The target is the TipAS antibiotic-recognition domain-containing protein from Lactobacillus.

Target sequence: MKNNEKQYGTEIREKYGDAKIDCSNQKFNSLSENEFSHFKELSAEILTELKNLANTTDIKQPAAKHLFDLHKEYLLTLWPKDQYSAEAHKNLAKMYICDKRFSKYYEEGTGNPEAAKTLKAIIDYYA

Starting binder: MSEEERNRRILRRVKRLLRLYEASGESFESFRDFIDEVVDDGEPDEDNDFVKIVLYAVAAASQQ

Folding the sequences together gives this model.
């Protein structure tokens, strides 16, 4: 199916109207272009650090703590502060193993099939 | 295309898709199918995987 994003946008707007599309609860909708540019750099740094940590057995090393701090900053950019918690962070990390759409991003971005498991282990330890 | 233009395009795309998800009233499971149908079945784009991981993260938080 081609142009699915445009088709779904038209269908939803016709059915629900524009007022239902603009949800004020989403922090992402308020991000500036500069904030998003920083978020893109952060995302690339996370993949680089995760690639360097691939196949590690030592999740206590300083580089692993650094990766956790980067990923926490990643989520604090996307989530309202009152929605962030250690438990919410760990719940998202659980999806990294159980949902291939999450795990594919990290595994292909690092070239390592263990990347999502490594990231989850790090998040579980430091969160 | 400049890095600024690419970032602007991705930002607009993620915002548009979030609005569609919220307007649909669908569950998170249905949103995963929505992503497959709209992003993966559409035109190939080097940013598709990034767009999906951001969408999943935002949507997953709101499902708690």
């Amino acid at each position: 199916m081609k142009n699915n994003e445009k088709q779904y946008g038209t269908e939803i707007r016709e059915k629900y109207g524009d007022a239902k599309i603009d949800c004020s609860n989403q922090k992402f909708n308020s991000l500036s272009e500069n904030e998003f540019s920083h978020f893109k750099e952060l995302s690339a740094e996370i993949l680089t650090e995760l690639k360097n940590l691939a196949n590690t057995t030592d999740i206590k090393q300083p580089a692993a703590k650094h990766l956790f701090d980067l990923h926490k900053e990643y989520l604090l950019t996307l989530w309202p502060k009152d929605q962030y918690s250690a438990e919410a962070h760990k719940n998202l990390a659980k999806m990294y193993i159980c949902d291939k759409r999450f795990s594919k991003y990290y595994e292909e971005g690092t070239g390592n099939p263990e990347a999502a498991k490594t990231l989850k282990a790090i998040i579980d330890y430091y969160a | 295309m400049s890095e600024e233009e690419r970032n602007r395009r991705i930002l607009r795309r993620v915002k548009r898709l979030l609005r569609l998800y919220e307007a649909s009233g669908e569950s998170f499971e249905s949103f995963r199918d929505f992503i497959d149908e709209v992003v993966d079945d559409g035109e190939p784009d080097e940013d598709n995987d990034f767009v999906k991981i951001v969408l999943y993260a935002v949507a997953a938080a709101s499902q708690q």

Every structure and outcome described here comes from computation, so "improve" and "impair" refer to predictions, not to measured binding.

The first round made two changes in the binder's first helix, R13E and L17F. Both original residues lay against target E5, and R13 formed a salt bridge with it. The pair was predicted to impair binding severely, and no reliable bound arrangement emerged. Putting a glutamate beside E5 may have turned attraction into repulsion, although the bulkier F17 could also have been responsible. The starting binder remained the working design.

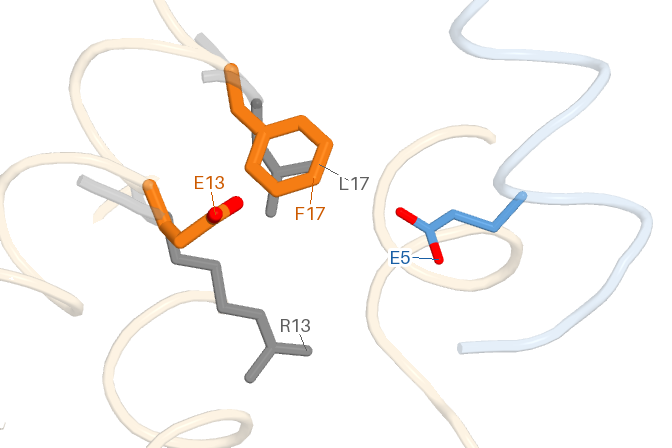
R13E and L17F near target E5, with old side chains in gray, new ones in orange and target residues in blue. Throughout, dashed lines are the polar contacts of just the one model drawn; the description keeps to bonds found in a majority of the models.

Round 2 combined L11Y with R32K. L11 rested on target F28, E33 and F36, while R32 paired with target D99 and lay along target R101, hydrogen bonding to it through the backbone. Predicted binding hardly moved, and neither change was kept. Y11 added hydrogen bonds to the backbone of target F28 and L31, while K32 preserved the salt bridge but lost the hydrogen bond. Gains and losses may have cancelled.

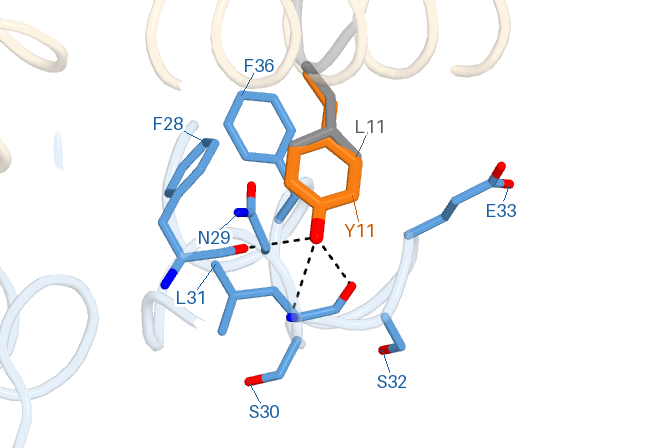
L11Y with target F28, L31, E33 and F36.

Next came L20A and I53Q. L20 touched target Y8 and G9, and I53, in the third helix, sat among target F102, Y105 and Y106. The model rated binding about the same, so the working design stood. A20 had no lasting contact and Q53 retained only Y105, suggesting that some of this hydrophobic contact was dispensable.

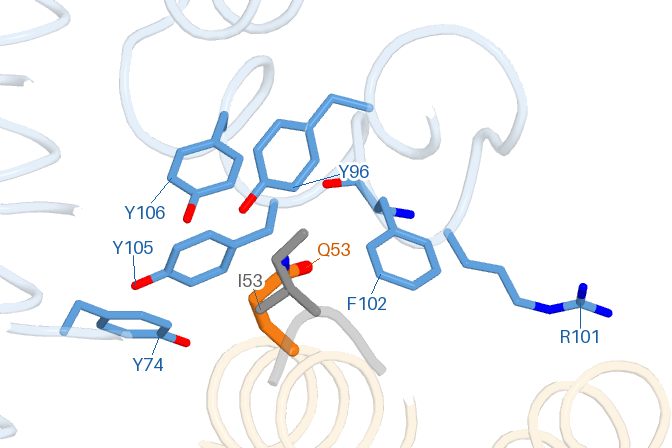
I53Q with target F102, Y105 and Y106.

Round 4 introduced I10M, K15L, R32H and D49N. I10 touched target F36, and K15 lay against target F28 and hydrogen bonded to the backbone of N29. R32 and D49 formed salt bridges with target D99 and K104, respectively. Together the changes were predicted to impair binding greatly and were discarded. The binder could not be placed with confidence. Removing several charged groups at once might have been costly, but no single change could be blamed.

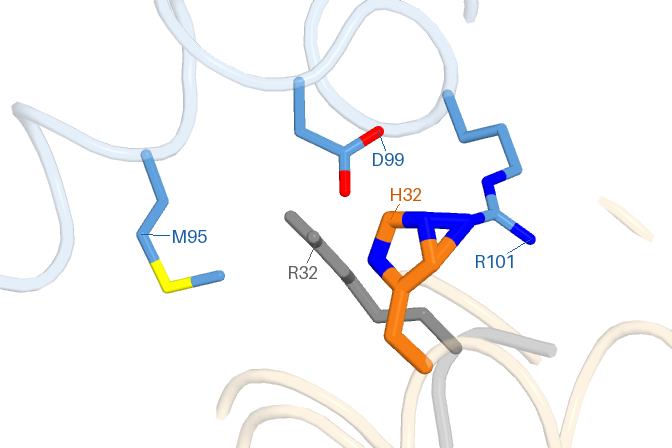
R32H with target M95, D99 and R101.

Round 5 tested A57T alone. The alanine's only link to the target was a backbone hydrogen bond with W79. This change was predicted to improve binding, and it entered the working design. T57 kept that bond and also reached target L78. Its short, branched side chain probably filled space that alanine had left empty, although contacts elsewhere shifted too.

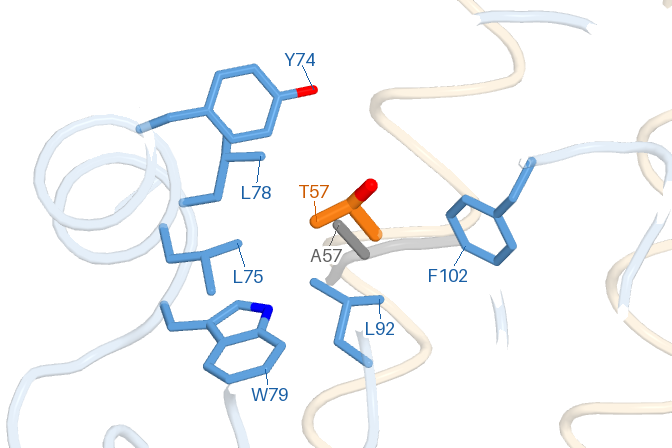
A57T with target L75, L78 and W79.

E22K and V39W followed. In the working design, E22 hydrogen bonded to target S24, and V39 only grazed target E5. A large loss of binding was predicted, and both were dropped. K22 gave up the hydrogen bond and merely brushed target D22, W39 found no stable partner, and binder V38 lost contact with target Y8. The missing bond or the difficulty of accommodating tryptophan could have contributed.

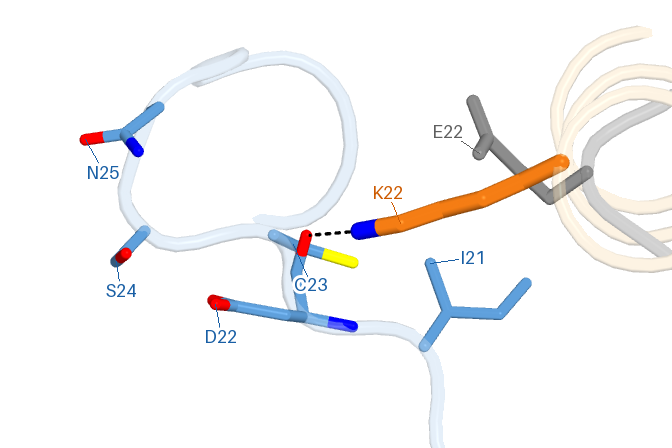
E22K with target D22, C23 and S24.

Round 7 paired S24L with E37F. Binder S24 made a backbone hydrogen bond with target Y16, and E37 hydrogen bonded to target Y8. Binding was predicted to stay much as it was, and the pair was not adopted. Neither new side chain held on to the target. The binder shifted, giving up contacts with target E5 while gaining others at I21 and C23, which may have compensated.

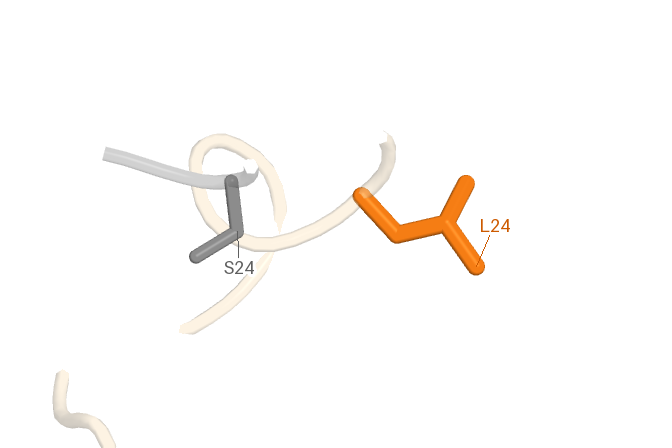
S24L, with the old binder overlaid on the new pose and no target residue near enough to draw.

Round 8 altered the third helix with D49W, I53M, V54I and T57M. D49 sat near the like-charged target E108, and I53 touched target F102 and Y105. V54 met target F28 and F39, while T57 contacted target L78 and W79. The set was predicted to impair binding sharply and was rejected. Yet I54 and M57 both touched more of the target, with M57 extending to Y74, L75 and F102. M53 kept the same partners, and W49 scarcely reached target R101. The contacts did not explain the loss, though so much added bulk may have crowded the interface.

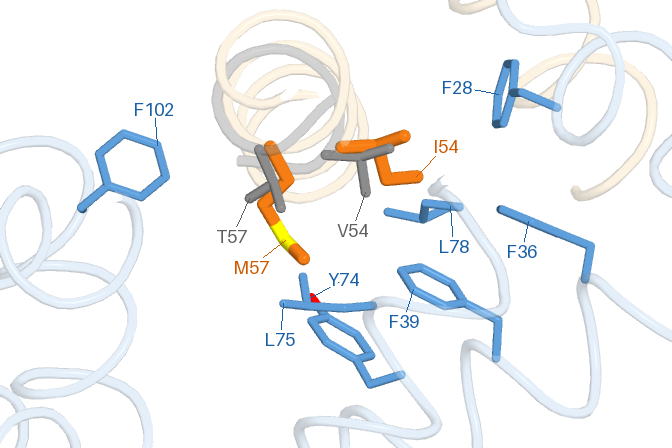
T57M and V54I with target F28, F36, F39, Y74, L75, L78 and F102.

I53M was then tried by itself, replacing the isoleucine against target F102 and Y105. Predicted binding was essentially unchanged, and isoleucine stayed. Methionine additionally reached target Y96 and Y106, to no evident benefit. This made I53M unlikely to be the sole cause of the previous loss.

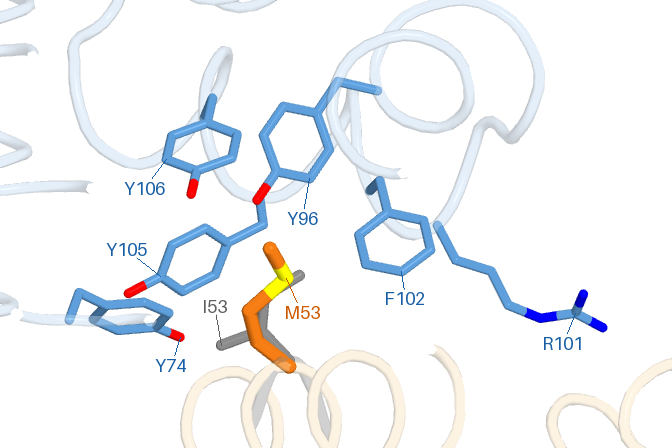
I53M with target Y96, F102, Y105 and Y106.

In round 10, R8A removed an arginine that formed a salt bridge with target E33. The prediction showed no real difference, and R8 was retained. Alanine made only glancing contact with E33, so the bridge apparently contributed little, as is common for charge pairs exposed to water.

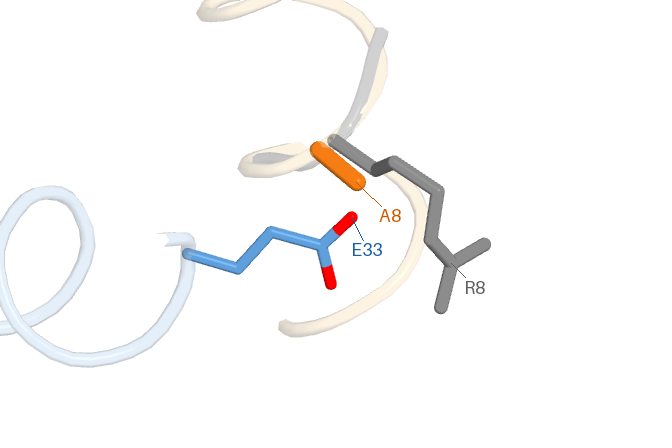
R8A with target E33.

Round 11 brought together N7D, L11R, R32L and A61G. N7 touched target F36 and hydrogen bonded to K40, and L11 lay on target F28, E33 and F36. R32 paired with target D99 but sat close to the positive R101, while A61 touched target W79 and Q83. The combination was predicted to improve binding, and all four changes were carried forward.

D7 now formed a salt bridge with target K40. R11 still lay against target F28 and F36 and also hydrogen bonded to the backbone of L31, illustrating how arginine can offer both a nonpolar stem and a polar tip. L32 kept contact with target R101 without a competing positive charge, and G61 largely withdrew from the target. Better charge matching was a plausible reason, but the individual contributions were not separated.

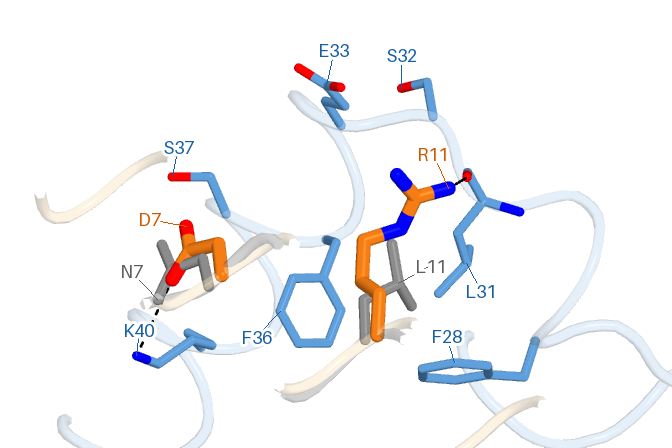
L11R and N7D with target F28, L31, F36 and K40.

Round 12 made E4R and L32F. E4 had no persistent target contact, and L32 touched only target R101. Again the changes were predicted to improve binding, and both joined the working design. In a shifted pose, R4 hydrogen bonded to target N34 and F32 nestled against target M95, R101 and F102. Binder D7 gained a hydrogen bond to target S37, and binder D36 regained a salt bridge with target R101. The ring probably suited this partly hydrophobic patch, though either change could have driven the gain.

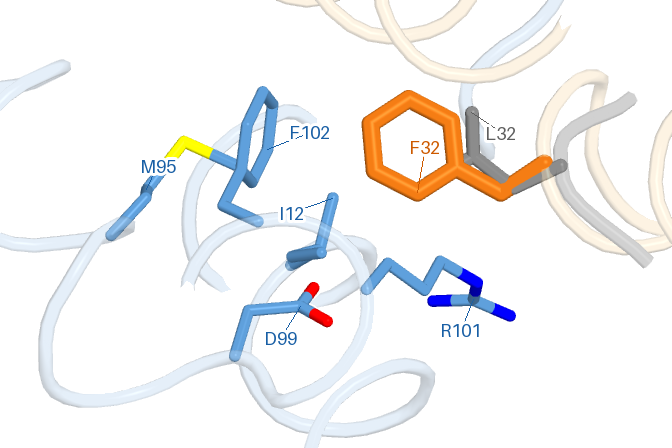
L32F with target M95, R101 and F102, the old binder overlaid on the new pose.

R11W and S30I came next. R11 ran along target F28, S32, E33 and F36 and bonded to the backbone of L31, whereas S30, in a binder loop, had no steady partner. These changes were predicted to impair binding and were set aside. The pose moved, and W11 touched the same surface without the hydrogen bond. Losing arginine's polar tip may have mattered, but I30, which still made no contact, could also have disturbed the loop.

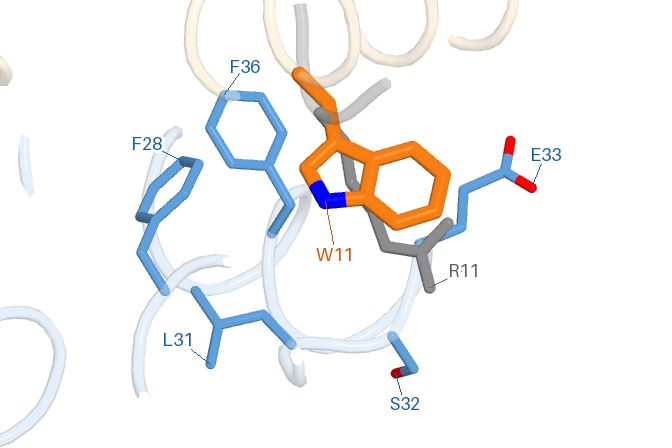
R11W with target F28, L31, S32, E33 and F36.

Round 14 comprised D7S, R11Y, E29D and Y56A. D7 engaged target F36, S37 and K40, and R11 held its site beside target L31. E29 skimmed target R13 and D18, and Y56 lay against target R101 and F102. Weaker binding was predicted, so the working design was left alone. S7 lost the salt bridge and hydrogen bond, D29 made no lasting contact, and A56 touched only F102. Y11 preserved the bond to L31, so that bond was evidently not enough to offset the other differences.

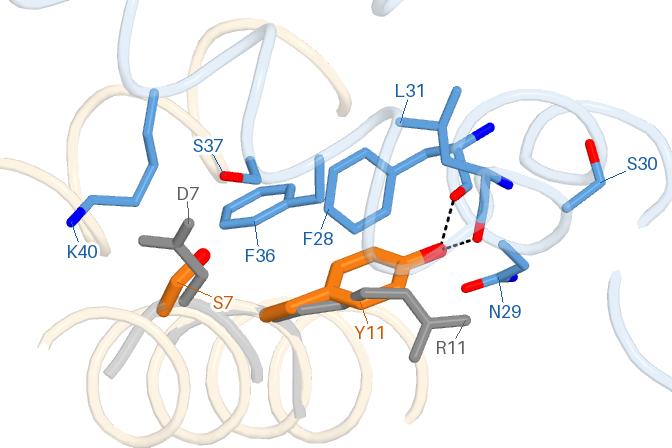
R11Y and D7S with target F28, L31, F36, S37 and K40, the old binder overlaid on the new pose.

In round 15, Y56R alone replaced the tyrosine against target R101 and F102. It was predicted to impair binding and was not kept. R56 reached both residues but brought a positive charge close to R101. The binder shifted, losing the links from its R4 to target N34 and from its D36 to target R101. Repulsion and the missing aromatic ring were both plausible causes.

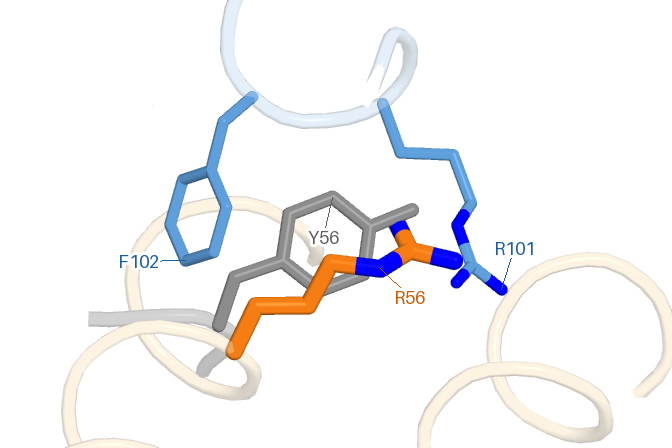
Y56R with target R101 and F102, the old binder overlaid on the new pose.

Round 16 joined Y21L with Q63R, at positions touching target C23 and Y16, respectively. Predicted binding declined, and neither change was taken up. L21 kept C23 and added target I21, but R63 left Y16 and only brushed target Q83 and A88. Binder Q64 also lost target A88, and binder R4 lost its hydrogen bond. A looser hold by the binder's C-terminal end was one possible explanation.

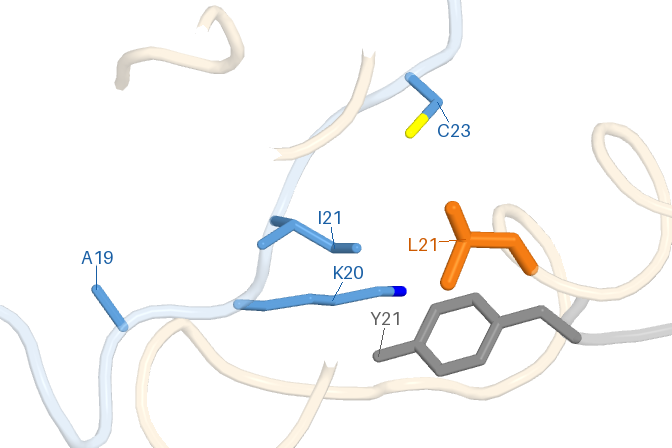
Y21L with target I21 and C23.

Round 17 tried I10V and R11L. I10 touched target F36 and K40, while R11 spanned target F28, S32, E33 and F36 and bonded to L31. The pair was predicted to impair binding and was rejected. V10 no longer reached K40, and L11 lost both S32 and the hydrogen bond. This was consistent with a preference for arginine at position 11, although the shorter valine might have shared the blame.

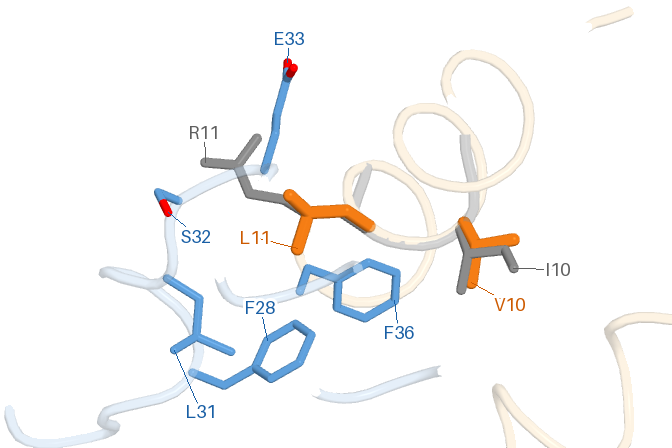
R11L and I10V with target F28, L31, S32, E33 and F36, the old binder overlaid on the new pose.

Y56A was then tested alone, removing the ring that lay against target R101 and F102. It was predicted to impair binding, so tyrosine stayed. A56 kept only F102, the pose shifted, and binder F32 lost contact with target M95. Since alanine and arginine both fared worse here, the ring itself probably helped to seat the binder.

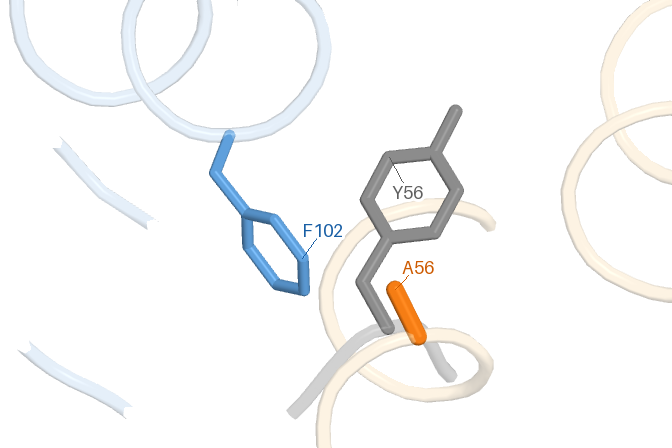
Y56A with target F102, the old binder overlaid on the new pose.

Round 19 made A60V, where alanine lay just within reach of target W79, L92 and M95. The change left predicted binding about level and was not adopted. Valine made firmer contact with target L92, M95 and F102, but the extra packing brought no clear advantage.

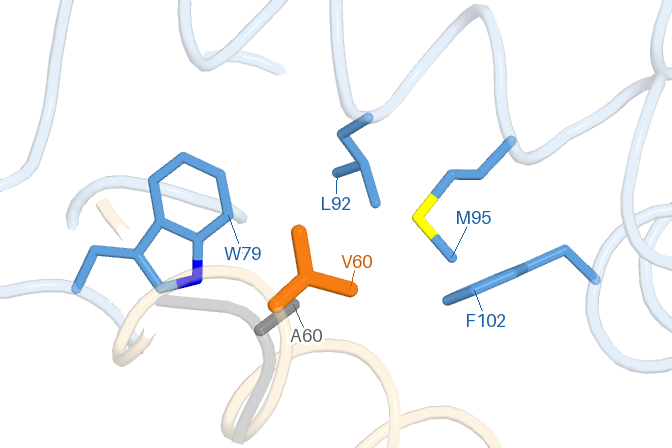
A60V with target W79, L92, M95 and F102.

The best design overall was the one from round 12, carrying E4R, N7D, L11R, R32F, A57T and A61G. It was predicted to bind far better than the starting binder, with a confidently modelled interface.

Final binder: MSERERDRRIRRRVKRLLRLYEASGESFESFFDFIDEVVDDGEPDEDNDFVKIVLYTVAAGSQQ

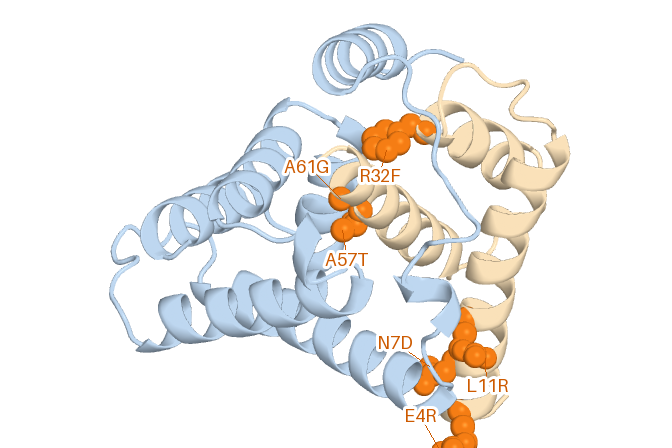
The whole final complex, with the target in pale blue, the binder in pale orange and side chains that differ from the start as orange spheres.

The predictions favored a binder that covered two largely hydrophobic areas of the target. Around target F28, F36, F39 and L78, binder I10, V14, F50 and V54 supplied nonpolar contacts, and the small, branched T57 improved the modelled fit beside L78. Around target M95, R101 and F102, aromatic side chains at binder positions 32 and 56 were favored, with the clearest evidence for Y56. Beside these areas, the favored design placed an acid at position 7 for target K40, an arginine at 11 reaching the backbone of target L31, and an arginine at 4 for target N34. Each of these three arrived with other changes, so its separate value remained uncertain.

Binder positions 8, 53 and 60 tolerated the substitutions tried. The predictions argued against shrinking Y56 or making it positive beside target R101 and, less firmly, against placing an acid near target E5 or enlarging several third-helix residues at once. Well-matched size and charge appeared to matter more than simply touching more of the target.